# Reading a minibinder interface on a DUF7698 protein

A tryptophan in a loop marks one edge of this site on our target, a DUF7698 domain-containing protein. Beside it, a helix and several strands offer a mixture of aliphatic side chains, polar side chains and backbone groups to a 68-residue helical minibinder.

Target sequence: MKNAIYEKLAQDWKEHRIPKGEWNPEVLWAYKNTYAKNEHLDFKDLVEEEKIPALVKELRRVGINEFTISSSWGDLVSRLAVWQAEGARICGITTVLYEGTGIEPTEEKHAALLMKI

Starting binder: NELFSLGLSRREYEKLSREAEEKVARGEAFTFEDSYRELRGLLSELIIEIIYAVIALRAVDKWLRENQ

This is the structural model for those sequences.
């Protein structure tokens, strides 16, 4: 991931410059859990509805205006409604990579929504 | 199917899902503008975006499971 914002986040993490409450927990979670070969942070369908407004505000604050949602089909519809209410737009379908499980590392392709704010 | 809670009928879902799977099989890009027109006038634009996004996502995911 070559975005300067992600490089800053990675450096702050390494240098322990992330004071309590500085980065939104959902951003940190997505950073830790997005396979590094992907171009975007992938929030999957794991961000609870009540956390989406603060997350969108944080993403705007730090200049992350594109991200993906790869789905497990749980509460996707209701969560998408909240994402849209906060001004995120569904711009297309893309493929994201997950790190596979097993003895020999593999890469799994998953469908994802490309979101813009 | 959560899409029925948005007002999509089973018949409409089956038709749109079949069309999406055919597009994936042909390697065609999704154009939400085209899918959007079939439902325009019946549902709000935001609800239509969700419906087509979810149907398209399911079609791509199915293809990946079957071909990867």
């Amino acid at each position: 991931m070559k975005n300067a914002i992600y490089e800053k986040l990675a450096q702050d993490w390494k240098e322990h410059r992330i004071p309590k409450g500085e980065w939104n927990p959902e951003v940190l979670w997505a950073y830790k859990n997005t396979y590094a070969k992907n171009e975007h942070l992938d929030f999957k369908d794991l961000v609870e509805e009540e956390k989406i407004p603060a997350l969108v505000k944080e993403l705007r604050r730090v200049g992350i205006n594109e991200f993906t949602i790869s789905s497990s089909w749980g509460d996707l519809v209701s969560r998408l409604a909240v994402w849209q209410a906060e001004g995120a737009r569904i711009c297309g379908i893309t493929t994201v990579l997950y790190e596979g499980t097993g003895i020999e590392p593999t890469e799994e392709k998953h469908a994802a929504l490309l979101m813009k704010i | 199917n959560e899409l029925f809670s948005l007002g999509l009928s089973r018949r409409e879902y089956e038709k749109l899902s079949r069309e999406a799977e055919e597009k994936v099989a042909r390697g065609e890009a999704f154009t939400f503008e085209d899918s959007y027109r079939e439902l325009r006038g019946l549902l709000s634009e935001l609800i239509i975006e969700i419906i087509y996004a979810v149907i398209a996502l399911r079609a791509v995911d199915k293809w990946l499971r079957e071909n990867q």

All structures and outcomes here are computed predictions, untested by experiment. Each candidate is made from the best design so far, called the parent, and compared with it. Mutations are always in the binder, and every residue mentioned with a number above 68 belongs to the target.

## 1. Glu49His + Leu64Gln

Both positions lie on helix 4, the binder's main contact helix. Glu49 hydrogen-bonds to target Gln84, while Leu64 rests against Lys109, His110 and Ala111. In simulations of the complex, this candidate binds far less favorably than the parent. It has no reliable placement on the target, so we cannot read new contacts or apportion blame.

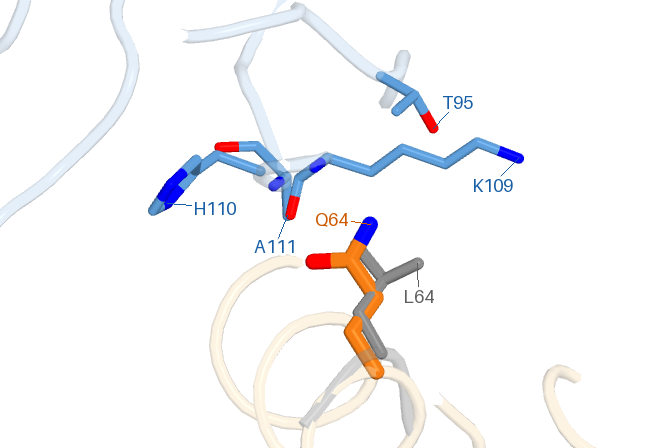
Leu64Gln laid onto the parent's pose near target Thr95, Lys109, His110 and Ala111, with the old side chain gray, the new one orange and target residues blue. In every panel, a dashed line is a polar contact in that particular model; the text counts only contacts that most of the models share.

## 2. Leu46Phe

Leu46, on helix 4, lies against target Gln84 and hydrogen-bonds to it through the backbone. The mutation is not predicted to alter binding appreciably. Phenylalanine only grazes Gln84, suggesting that close packing here is dispensable. The parent keeps leucine.

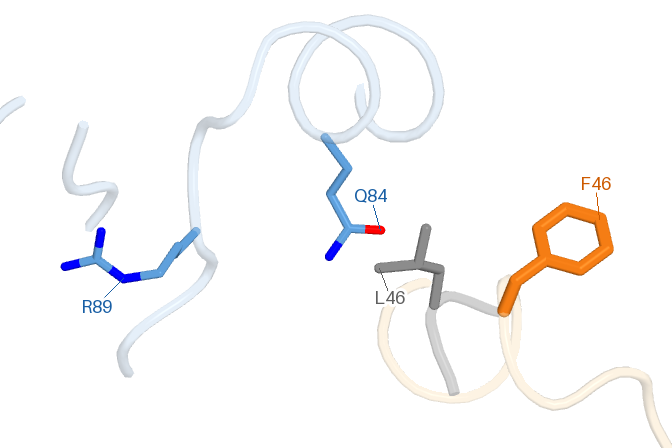
Leu46Phe beside target Gln84 and Arg89.

## 3. Glu2Phe + Arg58Met

Glu2, on helix 1, touches target Val77 and hydrogen-bonds to its backbone, but sits near the similarly charged Asp75. Arg58, on helix 4, leans on target Trp73. The pair leaves a far weaker binder in the model. No dependable pose emerges, so the cause remains open.

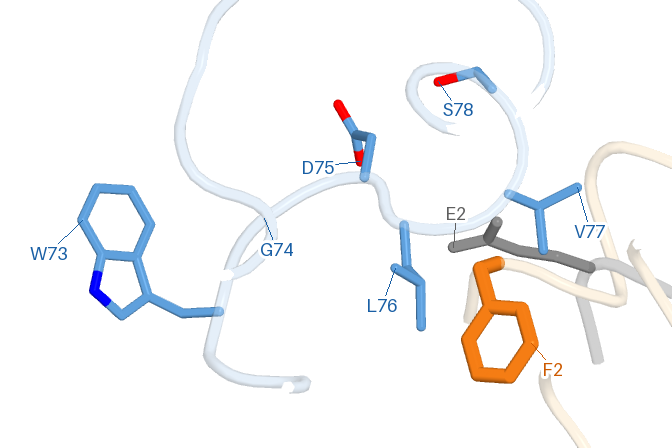
Glu2Phe with the target segment from Trp73 to Ser78.

## 4. Val54Tyr

Val54, midway along helix 4, contacts target Leu76. The simulated candidate binds about as favorably as the parent, which stays. Tyrosine meets Val77 instead, and binder Glu49 gains a salt bridge to Arg89. Losing the Glu2 hydrogen bond and the contact between Leu64 and Ala111 may offset these gains.

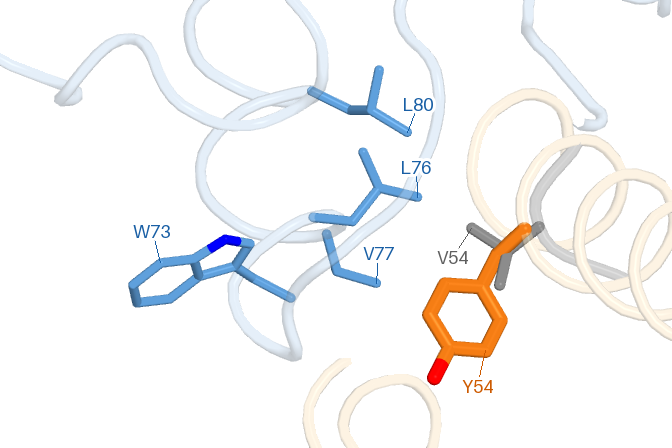
Val54Tyr among target Trp73, Leu76, Val77 and Leu80.

## 5. Val54Trp

The same valine, against target Leu76, now becomes a still larger aromatic. Predicted binding is essentially unaltered, and valine stays. Tryptophan reaches both Leu76 and Val77, while binder Leu46 and Glu49 engage Arg89. The position apparently has room for bulk, but added contact need not improve a design.

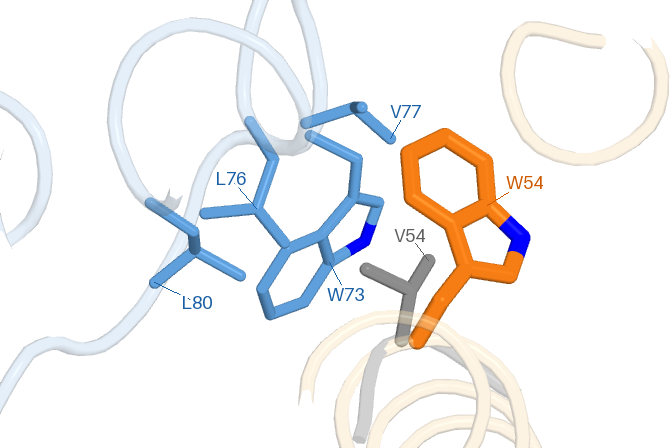
Val54Trp among target Trp73, Leu76, Val77 and Leu80.

## 6. Glu2Pro + Ala53Gly

Glu2 sits on target Val77 near Asp75, and Ala53, on helix 4, fits against Ile90 and Leu113. Together the mutations yield a stronger predicted binder, which becomes the parent.

Pro2 keeps the Val77 contact without the hydrogen bond, and Gly53 only skims the strands. Binder Leu46 and Glu49 now meet target Arg89, the latter through a salt bridge. Relief of repulsion from Asp75 is a plausible reason, although neither mutation is tested alone. The salt bridge seems insufficient by itself, since both Val54 candidates also have it.

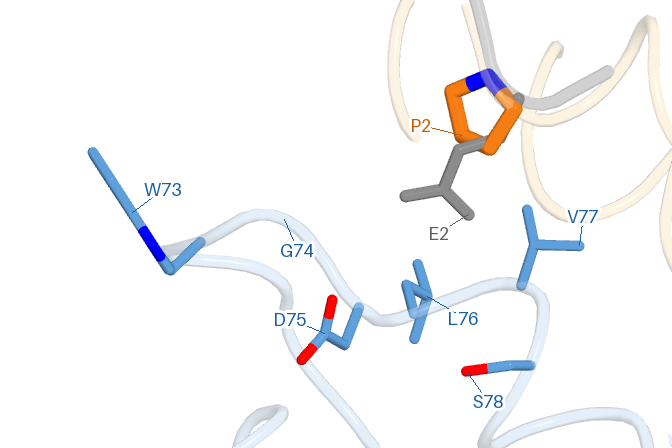
Glu2Pro with the target segment from Trp73 to Ser78.

## 7. Ile50Gly

Ile50, on helix 4, nestles among Val77, Leu80, Ala81 and Gln84 of the target helix. In simulations, this candidate binds much less favorably than the parent. Glycine makes only glancing contacts, though binder Val54 now reaches Val77. The likely cost is lost hydrophobic burial, perhaps compounded by glycine's tendency to loosen helices.

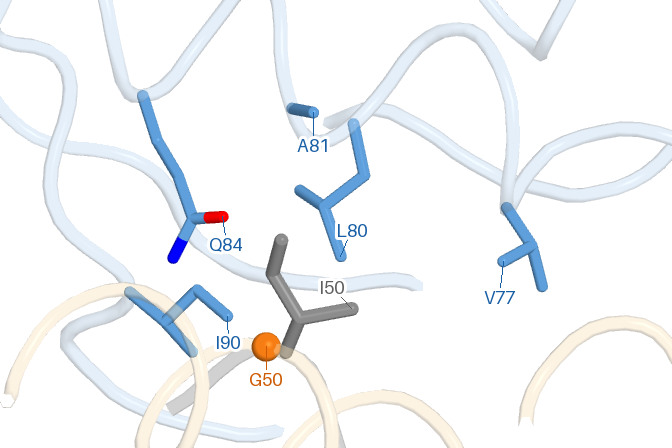
Ile50Gly facing target Val77, Leu80, Ala81, Gln84 and Ile90.

## 8. Glu49Asp + Leu64Ala

In this parent, Glu49 pairs with target Arg89 and hydrogen-bonds to Gln84 and the Ile90 backbone. Leu64 lies against Lys109 and His110. Shortening both sharply reduces predicted binding.

The binder adopts a different pose, with Asp49 lacking a stable partner and Ala64 touching target Ser71. Aspartate keeps the charge but may lack the reach, while alanine offers less nonpolar surface. Either could contribute.

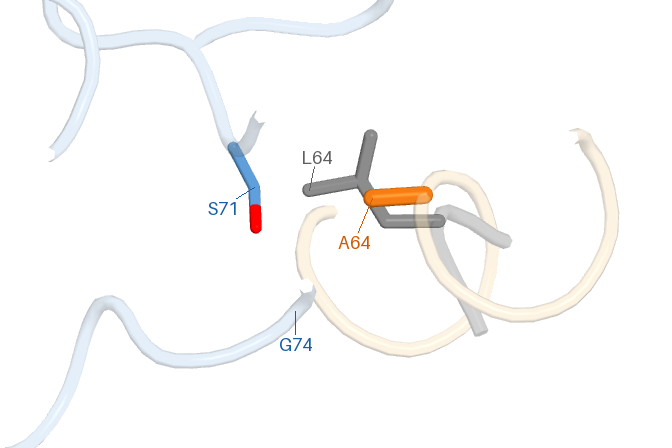
Leu64Ala near target Ser71 and Gly74, with the parent laid onto the candidate's pose.

## 9. Ile47Thr + Asp61Asn

On helix 4, Ile47 has no lasting target contact, while Asp61 touches target Ala111 and hydrogen-bonds to its backbone. The pair makes the binder stronger in the prediction, and both mutations carry forward.

Thr47 remains off the interface, Asn61 retains the same contacts, and binder Val60 loses Ile93, so the contacts do not explain the gain. A neutral amide may be cheaper than a carboxylate to shield from water, but that is conjecture.

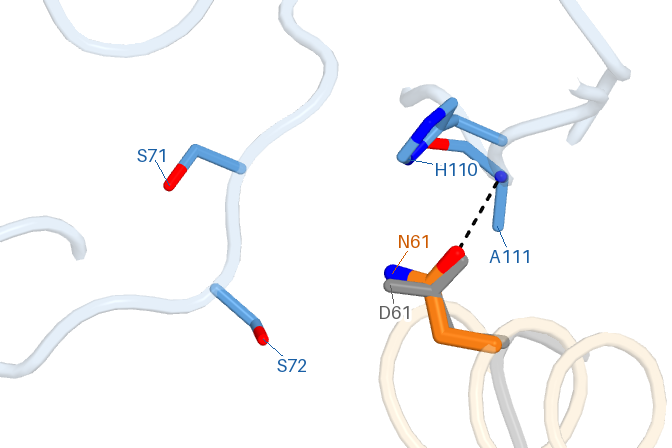
Asp61Asn beside target Ser71, Ser72, His110 and Ala111.

## 10. Pro2Gly + Leu57Phe

Pro2 touches target Val77, and Leu57, on helix 4, covers Ser71 and the strand from Ala111 to Leu113. The modelled complex is about as favorable as the parent's, so neither mutation is kept. Phenylalanine extends to Ser70, Ser72, Leu76 and Ile93. Gly2 hardly reaches Val77, but binder Leu3 steps in. The ring appears to fit, though opposing effects could be cancelling.

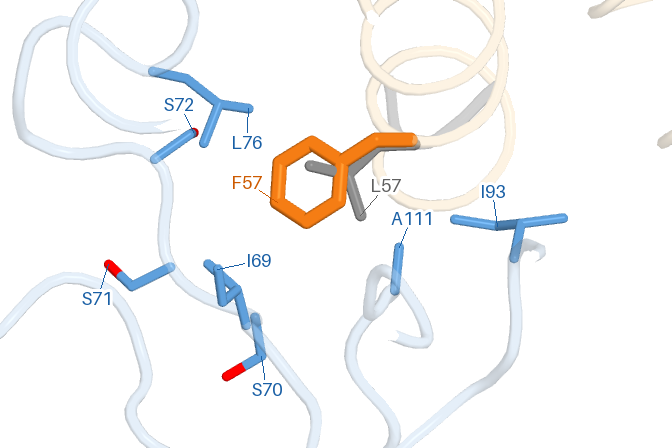
Leu57Phe among target Ile69 to Ser72, Leu76, Ile93 and Ala111.

## 11. Tyr52Trp

Tyr52, on helix 4, makes no consistent contact with the target. The mutation boosts predicted binding and joins the parent. Tryptophan lies across target Ile90, Gly92 and Ile93, and binder Val60 regains Ile93 as Phe30 loses it. Because Gly92 has no side chain, it probably leaves a shallow shelf that the larger indole ring can cover.

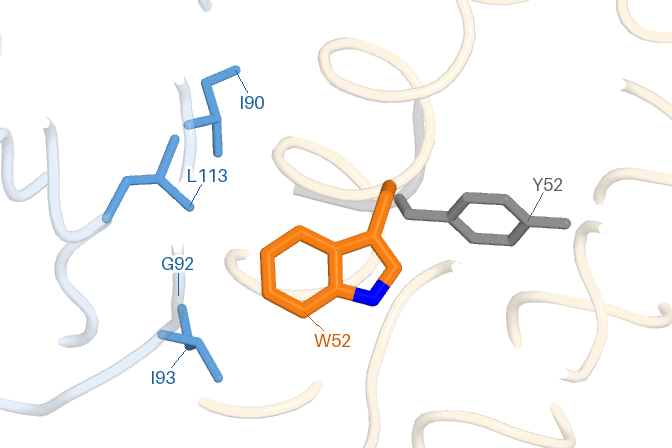
Tyr52Trp with target Ile90, Gly92, Ile93 and Leu113.

## 12. Pro2Lys + Ala56Ile

Pro2 now contacts target Asp75 and Val77, and Ala56, on helix 4, touches Ile93. These mutations leave a roughly equally good predicted binder and are not retained. Lys2 adds a salt bridge to Asp75, while Ile56 keeps Ile93 and binder Trp52 loses it. Competition for Ile93 may offset the charge pair, or an exposed salt bridge may simply be worth little.

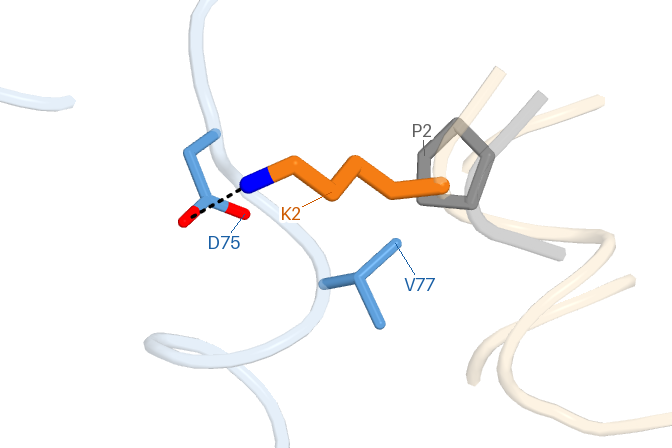
Pro2Lys beside target Asp75 and Val77.

## 13. Leu3Tyr + Val60Leu

Leu3, on helix 1, brushes target Val77, and Val60, on helix 4, sits against Ile93 and Ala111. In simulations, this candidate binds far less favorably than the parent.

Leu60 keeps both partners, whereas Tyr3 has no steady one. Elsewhere, binder Pro2 and Leu6 lose Val77 and Trp52 loses Ile90, although Phe30 and Leu64 gain contacts. Added bulk at either position may disturb how the helices sit.

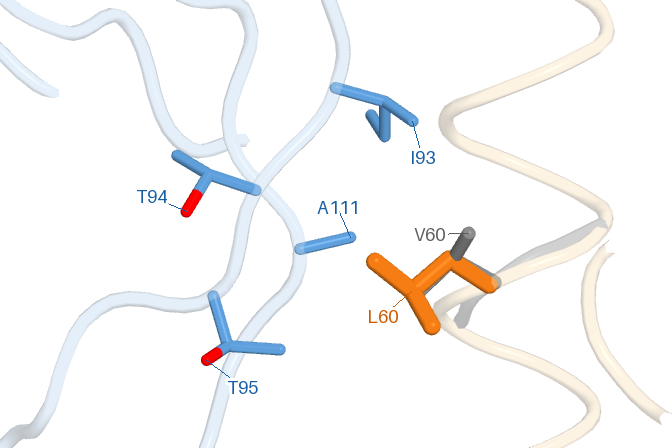
Val60Leu near target Ile93, Thr94, Thr95 and Ala111.

## 14. Ser35Val

Ser35 occupies a binder loop and has no regular target partner. The mutation makes little difference to computed binding, and serine stays. Valine also remains clear of the target, which probably explains the tolerance, although binder Leu57 and Val60 lose touch with Ile93.

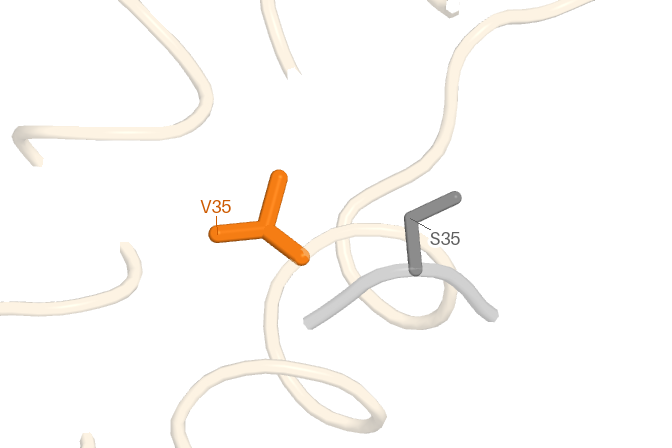
Ser35Val, with the parent laid onto the candidate's pose and no target residue near enough to draw.

## 15. Pro2Val + Leu64Asn

Pro2 rests on target Asp75 and Val77, and Leu64 on Lys109 and His110. The two mutations leave a binder predicted to be much weaker.

The pose shifts, with Asn64 hydrogen-bonding to the backbones of target Ser71 and Ala111. Despite new contacts around Ile93, Val2 disengages, Leu6 loses Val77 and Leu46 loses Gln84. The new interactions seem to come at the expense of the hold on the target helix.

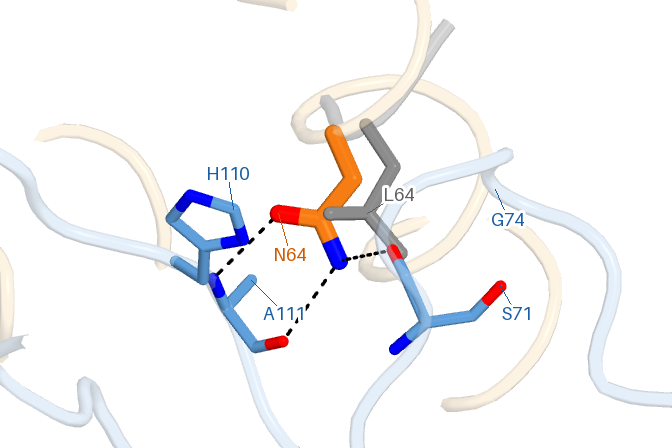
Leu64Asn near target Ser71, Gly74, His110 and Ala111, with the parent laid onto the candidate's pose.

## 16. Glu49Ser + Leu57Ala

Glu49 links target Gln84, Arg89 and Ile90, while Leu57 contacts Gly74, Ile93 and Ala111 to Leu113. The simulated candidate binds far less favorably than the parent. Both smaller side chains scarcely reach the target. A polar network and a hydrophobic anchor disappear together, and either loss could account for the result.

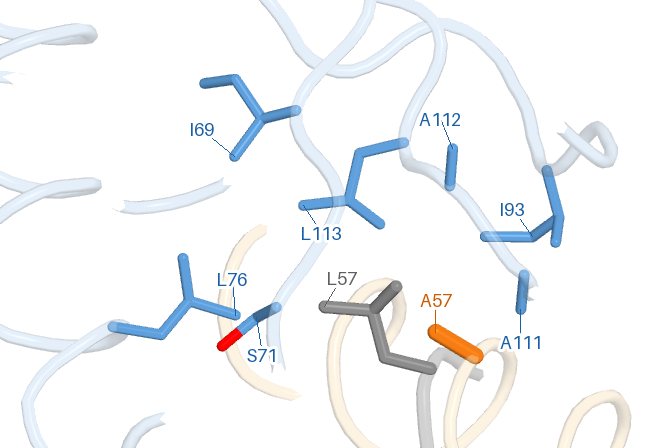
Leu57Ala among target Ile69, Ser71, Leu76, Ile93 and Ala111 to Leu113.

## 17. Val54Asn + Arg58Asn

In this parent, Val54 makes only light contact around target Leu76, as does Arg58 from Trp73 to Asp75. The pair does not noticeably alter predicted binding, and the parent stands. Asn54 hydrogen-bonds to the Leu76 backbone, while Asn58 remains marginal. The new bond may merely repay the cost of removing water from the amide.

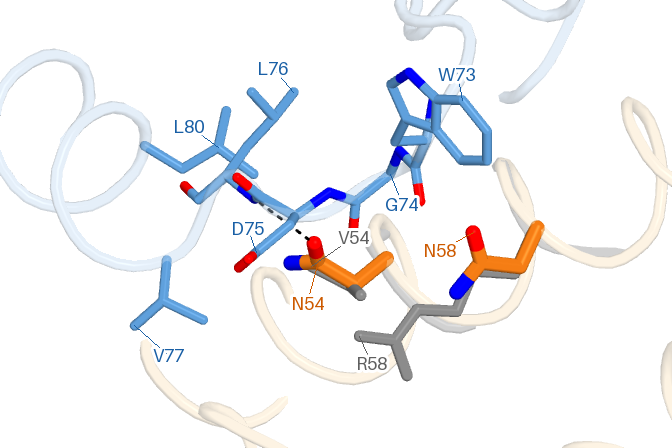
Val54Asn + Arg58Asn beside target Trp73 to Val77 and Leu80.

## The resulting design and what the target wants

The best design is candidate 11, carrying Glu2Pro + Ile47Thr + Tyr52Trp + Ala53Gly + Asp61Asn. Its predicted binding is far better than that of the start, and its interface is modelled with confidence.

Final binder: NPLFSLGLSRREYEKLSREAEEKVARGEAFTFEDSYRELRGLLSELTIEIIWGVIALRAVNKWLRENQ

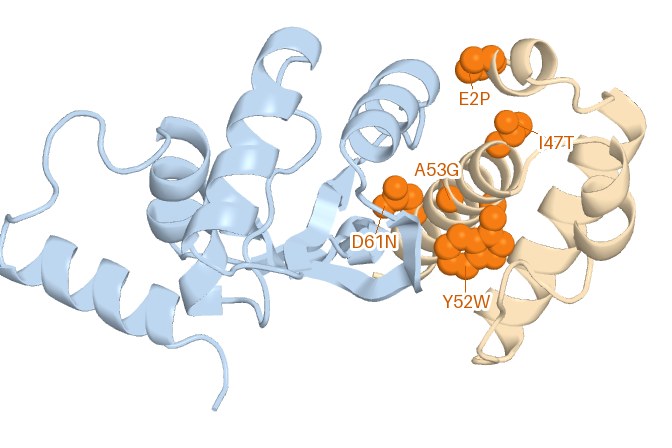
The whole final complex, with the target pale blue, the binder pale orange and side chains that differ from the start as orange spheres.

The predictions favor one long helix spanning the target's helix and strands. Single mutations give the clearest support for a substantial aliphatic side chain at binder position 50, against target Val77, Leu80 and Ala81, and for tryptophan at 52, over Ile90, Gly92 and Ile93. Paired mutations suggest keeping a large hydrophobic residue at 57, valine at 60 and leucine at 64.

Around this core, the favored design uses Glu49 to reach target Gln84, Arg89 and the Ile90 backbone, Asn61 to bond with the Ser71 and Ala111 backbones, and Gln68 to bond with the Lys109 backbone. Binder Pro2 and Leu6 cover Val77 without placing an acid beside Asp75. Binder positions 35, 46 and 54 appear permissive.

The predictions argue against stripping the side chain from Ile50. Less certainly, since these mutations come in pairs, they also disfavor shortening Glu49 or Leu57, making Leu64 small or polar, and enlarging positions 3 and 60 together.